Editing a nanobody against a HIRAN domain-containing protein

The starting design is a 113-residue nanobody: QVQLQESGGGLVQPGGSLRLSCAASGTDVSRFSMGWYRQAPGKERELVASIFTDGFTYYAESVEGRFTISRDNVKNTLYLQMNSLKPEDTAMYYCRDQFDGSWGQGTQVTVSS

Its target is a HIRAN domain-containing protein from Alphaproteobacteria: MGLLGWLFGSKPQRVQYAIEGSGDYELDVVGESHYQAELNRICGGKTDDGHEMEVEALLVEEPTNPYDSNAVAVVIDGLVVAYLPRDDAAAYRQLLSRQKLSGEHLKVDALIVGGWNRGRRGQGHYGVKLDVDMPLTIREEPR

This is the structural model for those sequences.
């Protein structure tokens, strides 16, 4: 972005927000059992030893969810792959409301684990962990 | 429970257009994130486009700029407008409620000269 672009036709810079974490990936999500095909596609198929794939996820509020108006979907590459547990979803929704960020898609670092297949010795499902520390902290990202 | 009925598929020449429809019952198309997926013979089902509850849309790189996902809450129907179709878009197309993983029965799109 050059100074000339700034002077002659400034476009609003989109501020991106993220949930801050310590790199420990300690938050387990729920519902992954329903999204195994999606997780398999993201990871490129099961392997003998499975995966530890670091990816970026978005947290997407679902206020019209009939089972939980606080529901928060975990989205990777446009695919819902999990949901926040109820208590964490409620805390997340309160934080966004207090910060006047309701409806924003916040970034969070995620780790996809599992997805191993050793033939007759068995196979494992995919799981997702989020790099989220409690209490939740939002940061603005530079880009 | 949730039922999804895809329609609008067919045979079309390269460069042509089709509009797919997904009529929903047992859910509102605006309650959850919804998606269009496709599966070519011998390949895994892949996401084509998503529309989230807030109206934000996501497109696979291979279709961005050519396909448009939308929904009509009055008709309770999800749409996929497909323009500038290519032979590699040939597939069975499915719609899905991304909350509970419900699939429709699919509609075939064939792009062939």
């Amino acid at each position: 972005m050059g100074l000339l672009g700034w002077l002659f036709g400034s476009k609003p810079q989109r501020v991106q927000y993220a949930i801050e974490g310590s790199g420990d990936y300690e938050l387990d999500v729920v519902g992954e059992s329903h999204y195994q095909a999606e997780l398999n596609r993201i990871c490129g198929g099961k392997t003998d030893d499975g995966h530890e794939m670091e990816v970026e996820a978005l947290l997407v509020e679902e206020p019209t969810n009939p089972y939980d108006s606080n529901a928060v979907a975990v989205v990777i590459d446009g695919l819902v792959v999990a949901y926040l547990p109820r208590d964490d979803a409620a805390a997340y929704r309160q934080l966004l409301s207090r910060q006047k960020l309701s409806g924003e898609h916040l970034k969070v670092d995620a780790l996809i684990v599992g997805g191993w297949n050793r033939g007759r010795r068995g196979q494992g499902h995919y799981g997702v962990k989020l790099d989220v520390d409690m209490p939740l902290t939002i940061r603005e990202e530079p880009r | 429970q949730v039922q999804l009925q895809e329609s609008g598929g067919g045979l079309v020449q390269p460069g042509g257009s089709l509009r797919l429809s997904c009529a929903a019952s047992g859910t509102d198309v605006s309650r959850f994130s919804m998606g269009w997926y496709r599966q070519a013979p011998g390949k895994e089902r892949e996401l084509v486009a998503s529309i989230f509850t807030d109206g934000f849309t996501y497109y696979a790189e291979s279709v961005e700029g050519r396909f448009t996902i939308s929904r009509d809450n009055v008709k309770n129907t999800l749409y996929l407008q497909m323009n500038s179709l290519k032979p590699e878009d040939t597939a069975m197309y499915y719609c899905r409620d991304q909350f509970d993983g419900s699939w429709g029965q699919g509609t075939q799109v064939t792009v062939s000269s």

The binder's first binding loop, CDR1, lies along target Thr64, Asn65 and Pro66. CDR2 and nearby framework residues cover target Val60, Val75, Gly78, Leu79 and His105, while CDR3 reaches target Tyr35, Glu38, Tyr67, Val80 and Tyr83. All structures and changes in binding here are computed, not measured.

Numbering is sequential along each chain, without an antibody scheme. Each step edits the parent sequence, the best binder so far.

1. Problem: Would Asp28Ile + Asp54Ala + Tyr58Phe + Asp100Phe set this binder back? Solution: Yes, predicted binding worsens greatly, and the parent sequence stays. Binder Asp54 hydrogen-bonds to target His105, and binder Tyr58 to the backbone of target Asp77. Alanine and phenylalanine side chains cannot form such bonds. That may matter, but the variant cannot be placed reliably on the target, so the cause is uncertain.

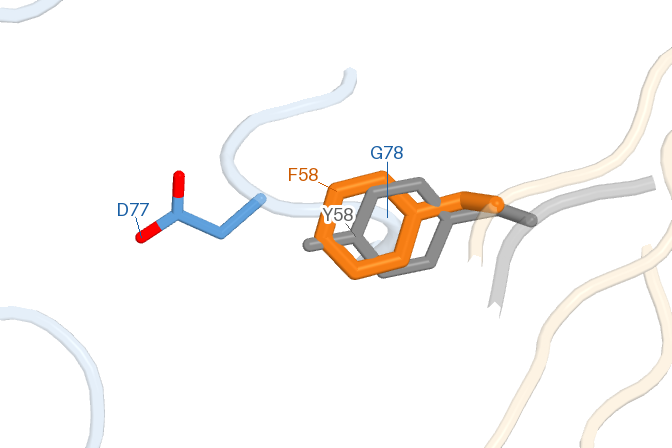
Tyr58Phe is shown with the old side chain gray, the new one orange, and target Asp77 and Gly78 blue. Throughout, dashed lines are the polar contacts of just the one model drawn; the text follows the consensus of the predictions, so the two can differ.

2. Problem: Does Arg31Tyr undermine what the parent sequence does well? Solution: No, predicted binding improves, and the edit is kept. Both residues rest on target Pro66 and hydrogen-bond through their backbone to target Thr64, while binder Phe32 gains contact with target Tyr67. An aromatic ring plausibly suits the proline better than flexible arginine does.

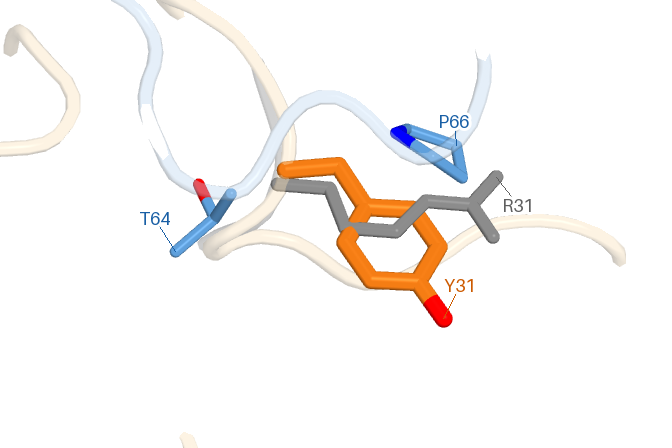
Arg31Tyr appears beside target Thr64 and Pro66.

3. Problem: Would one expect Asp54Thr + Phe56Leu to weaken binding? Solution: No, much stronger binding is expected, and both edits carry forward. Binder Thr54 keeps the hydrogen bond to target His105 and adds close contact with it, while leucine leans on that histidine as phenylalanine did. Removing a negative charge near target Glu61 may help, though the edits are not separated here.

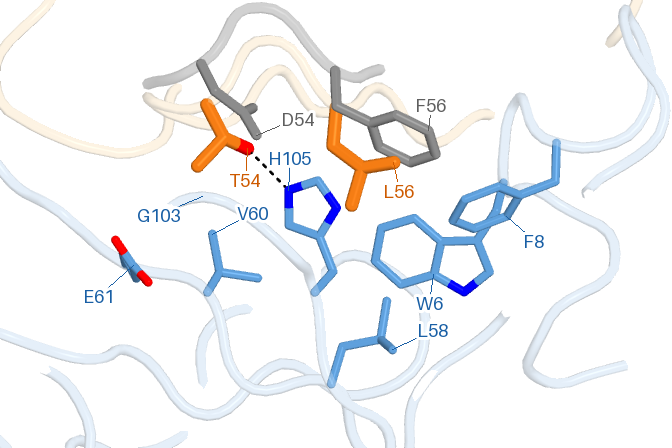
Asp54Thr + Phe56Leu appears with target Val60, Glu61 and His105.

4. Problem: Would Phe32Ser + Phe52Val + Tyr58Phe + Gln98Leu be a move backward? Solution: Yes, a large one by prediction, so the edits are dropped. Binder Phe32 covers target Asn65, Pro66 and Tyr67, and binder Phe52 covers target Val60, Val75 and Gly78. Binder Gln98 hydrogen-bonds to the target backbone at Gly78 and Val80. No dependable complex emerges, but losing the rings and the amide could explain the decline.

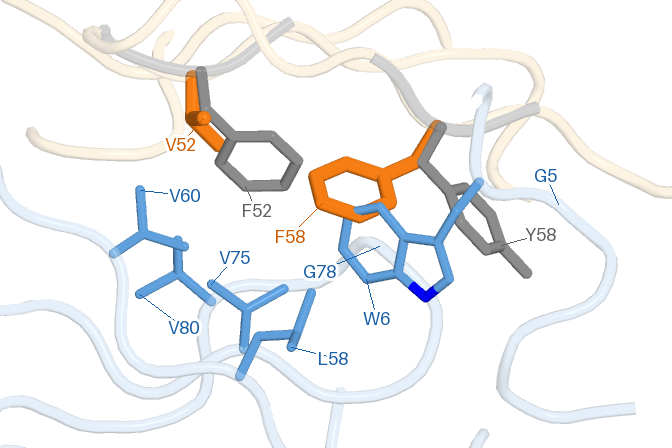
Phe52Val + Tyr58Phe is overlaid on the parent's pose near target Val60, Val75 and Gly78.

5. Problem: Does Tyr31Glu undercut the parent sequence? Solution: Yes, predicted binding falls sharply, and tyrosine stays. Glutamate still touches target Pro66 and even regains a backbone hydrogen bond to target Thr64 that the parent now lacks, so the contacts do not explain the result. Its charge may be unwelcome near target Glu61 and Glu62.

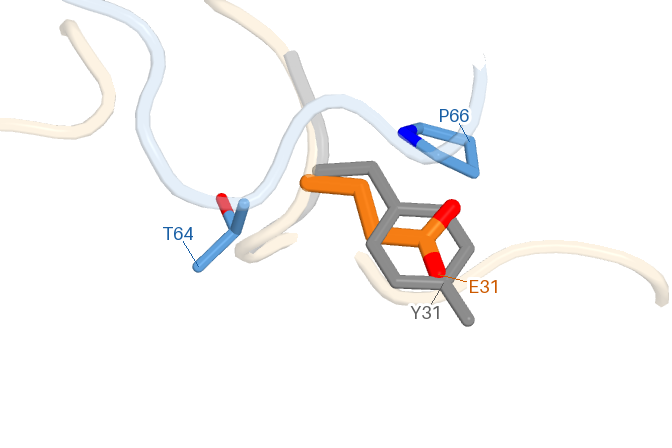
Tyr31Glu appears beside target Thr64 and Pro66.

6. Problem: Should Phe32Tyr + Phe52Trp + Tyr58Glu + Tyr59Ser be expected to bind less well? Solution: Yes, far weaker binding is anticipated, and the parent sequence stands. The variant's placement is unresolved. Tryptophan might crowd target Val60 and Val75, where phenylalanine fits, and glutamate replaces a ring lying against target Asp77 with a potentially repelling charge.

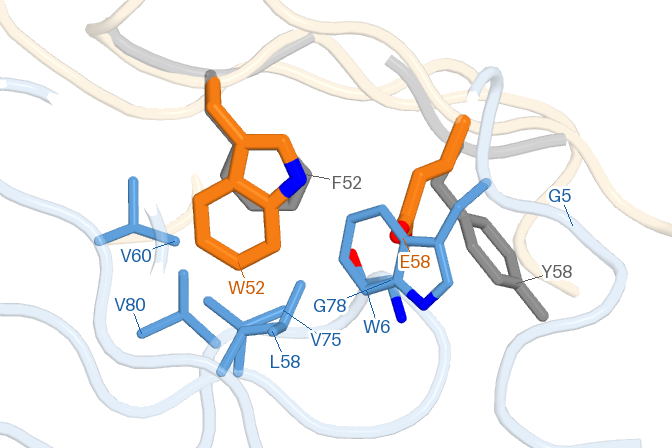
Phe52Trp + Tyr58Glu is overlaid on the parent's pose near target Val60, Val75 and Gly78.

7. Problem: Would Asp28Lys + Ser33Ala + Phe99Tyr + Gly101His set the binder back? Solution: No, predicted binding improves, and this becomes the parent sequence. Where glycine had no lasting contact, binder His101 lies against target His34 and Tyr35 and hydrogen-bonds to the former's backbone. Binder Tyr99 stays on target Tyr67 and Tyr83, but its backbone loses the bond to target Tyr35. Binder positions 28 and 33 still make little or no contact. No single edit can take the credit.

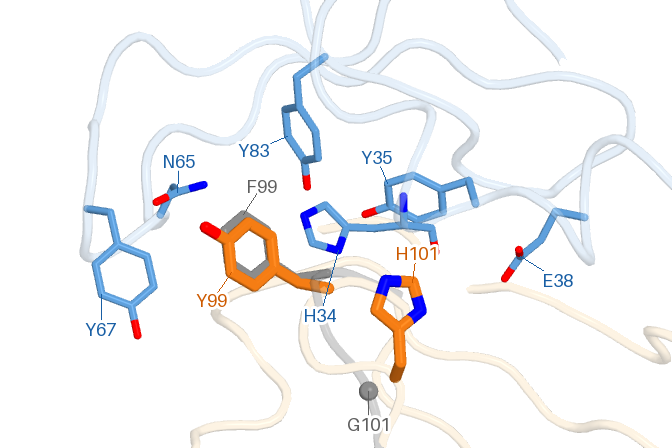
Phe99Tyr + Gly101His appears with target His34, Tyr35, Tyr67 and Tyr83.

8. Problem: Does Ser50Arg + Leu56Ser + Arg96Ile + His101Tyr undermine the parent sequence? Solution: Yes, severely in the prediction, and nothing is kept. Small binder Ser50 hydrogen-bonds to the backbone of target Gly78, where arginine may not fit. The other edits alter the partners of target His105, Glu38, His34 and Tyr35. Without a trustworthy structure, the blame cannot be divided.

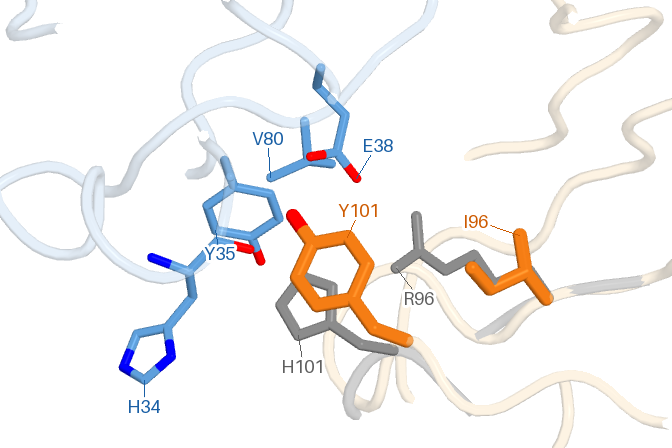
Arg96Ile + His101Tyr is overlaid on the parent's pose near target His34, Tyr35 and Glu38.

9. Problem: Would one anticipate weaker binding from Ser30Arg + Tyr58Arg? Solution: Yes, much weaker binding is predicted, so both are discarded. Binder Ser30 bonds to target Thr64 through its backbone, which arginine could also offer. Losing the binder's Tyr58 ring from target Asp77 and Gly78 may matter more, although the variant has no reliable placement to check.

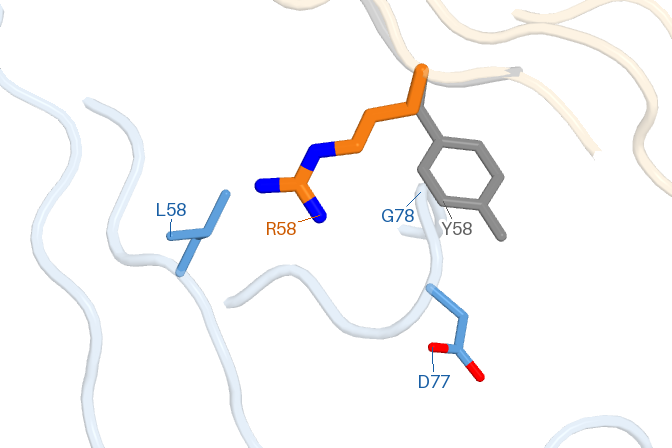
Tyr58Arg is overlaid on the parent's pose near target Leu58, Asp77 and Gly78.

10. Problem: Would Phe52Trp + Thr54Tyr + Arg96Asn + His101Val lose ground? Solution: Yes, computed binding worsens greatly, and the parent sequence remains. How this variant sits is unclear. Larger rings may overfill the space at target Val60, Val75 and His105, while asparagine cannot keep the salt bridge to target Glu38, nor valine the side-chain bond to target His34.

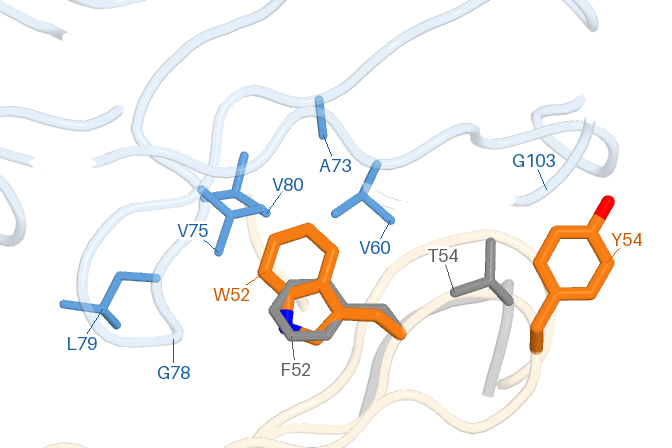
Phe52Trp + Thr54Tyr is overlaid on the parent's pose near target Val60, Val75 and Gly103.

11. Problem: Does Asp100His + His101Gly erode what the parent sequence achieves? Solution: No, predicted binding keeps pace, though the edits are not adopted. Glycine gives up the contacts with target His34 and Tyr35, while binder His100 only grazes target Tyr67. This suggests that binder His101 is dispensable, unless the new histidine compensates.

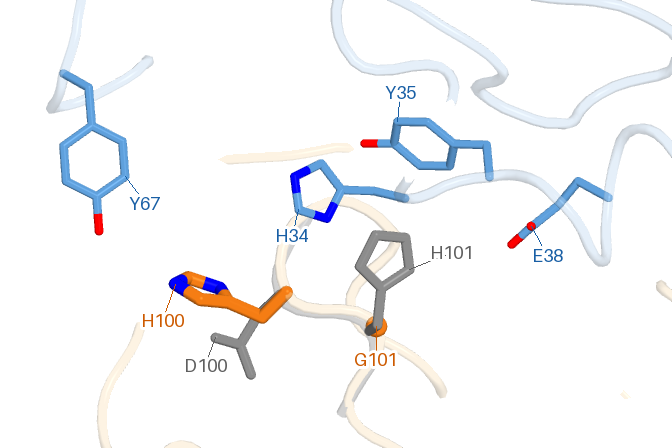
Asp100His + His101Gly appears with target His34, Tyr35 and Tyr67.

12. Problem: Is Gln98Tyr + Tyr99Trp expected to bind less well? Solution: Yes, weaker binding is expected, and neither edit stays. Binder Tyr98 still touches target Val80 but lacks glutamine's hydrogen bond to its backbone. Tryptophan keeps target Tyr67 and Tyr83 and adds target Asn65. The extra surface may not repay the lost bond.

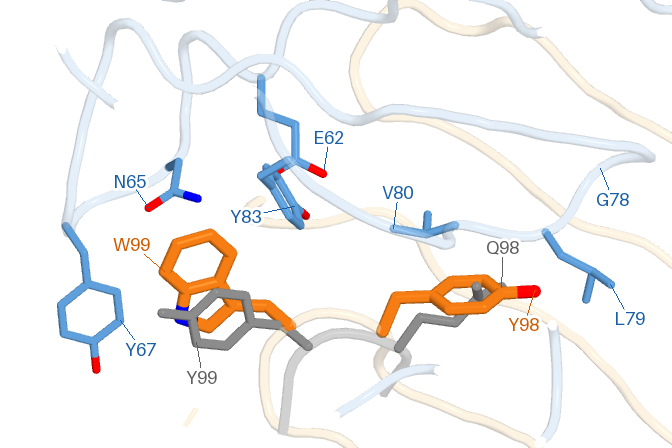
Gln98Tyr + Tyr99Trp appears with target Asn65, Tyr67, Val80 and Tyr83.

13. Problem: Would Thr53Tyr + His101Leu be a setback? Solution: Yes, a large predicted one, and both are dropped. Binder Thr53 hydrogen-bonds to the backbone of target Glu61 and touches target Glu62, whereas tyrosine rests on target Pro63 and Thr64. Leucine stays against target His34 and Tyr35 without a hydrogen bond. Since step 11 tolerates losing binder His101, position 53 is the likelier cause.

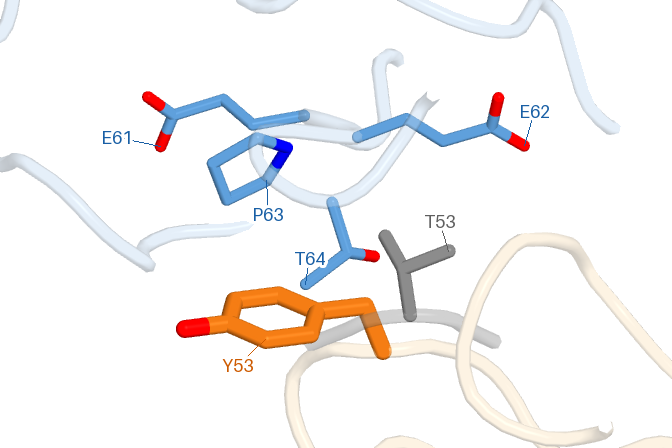
Thr53Tyr appears beside target Glu61, Glu62, Pro63 and Thr64.

14. Problem: Does Phe32Leu undermine the parent sequence? Solution: Yes, predicted binding declines, so phenylalanine stays. Leucine keeps target Pro66 but trades target Tyr67 for Asn65, and binder Tyr37 loses contact with target Leu79. A salt bridge gained between binder Glu46 and target Arg41 apparently does not compensate. A ring probably suits this proline and tyrosine surface better.

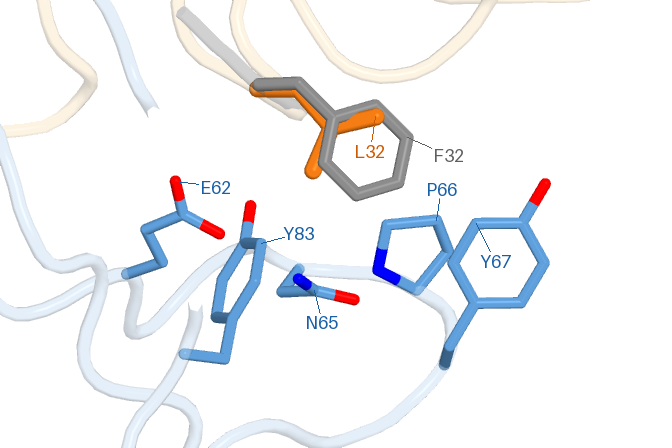
Phe32Leu appears beside target Asn65, Pro66 and Tyr67.

15. Problem: Would one anticipate poorer binding from Thr54Asp + Tyr58Phe? Solution: Yes, poorer binding is anticipated, and the parent sequence holds. Aspartate keeps its hold on target His105 but loses contact with target Glu61, while phenylalanine covers target Asp77 and Gly78 as tyrosine did. Repulsion at binder position 54 would agree with step 3, though the missing tyrosine hydroxyl could also contribute.

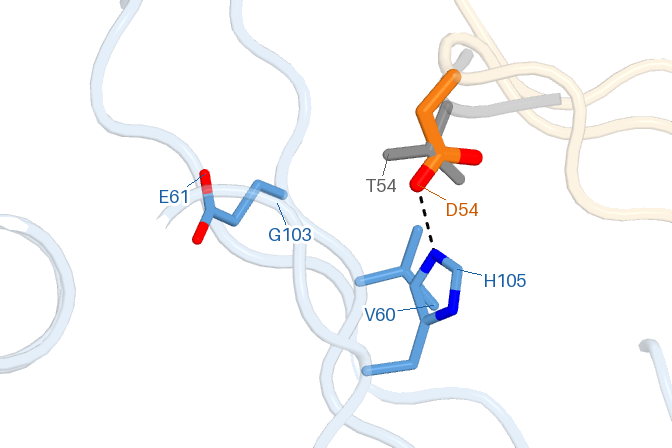
Thr54Asp appears with target Val60, Glu61 and His105.

16. Problem: Would Arg96Met move the binder backward? Solution: No, predicted binding roughly stands still, and arginine is retained. Methionine gives up the salt bridge and only brushes target Glu38, and binder Gln98 loses some contacts. Binder His101 now hydrogen-bonds to that glutamate, which may offset the losses.

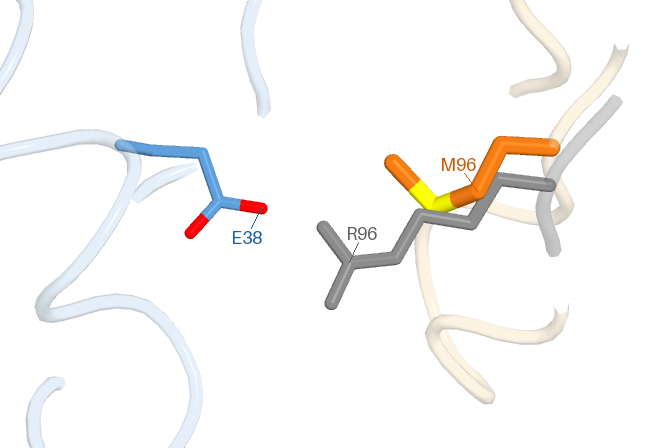
Arg96Met appears beside target Glu38.

The best design combines steps 2, 3 and 7 and is predicted, with a confidently modelled interface, to bind far better than the start: QVQLQESGGGLVQPGGSLRLSCAASGTKVSYFAMGWYRQAPGKERELVASIFTTGLTYYAESVEGRFTISRDNVKNTLYLQMNSLKPEDTAMYYCRDQYDHSWGQGTQVTVSS

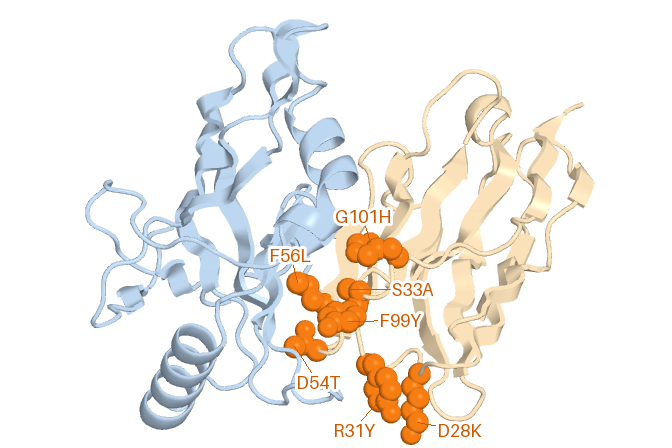
The final complex shows the target pale blue and the binder pale orange, with side chains that differ from the start as orange spheres.

For this target, the predictions favor aromatic rings at binder positions 31 and 32, against the target's Pro66 and Tyr67 loop, and the uncharged binder pair Thr54 and Leu56 at target His105. They also favor keeping binder Ser50, Thr53 and Gln98, whose polar side chains bond to the target backbone, along with the rings of binder Phe52, Tyr58 and Tyr99, although that evidence comes from combined edits. Binder positions 96 and 101 appear more forgiving. The changes to avoid are acidic side chains at binder positions 31 and probably 54, leucine at 32 and, more tentatively, extra bulk at 50, 52, 53 or 98.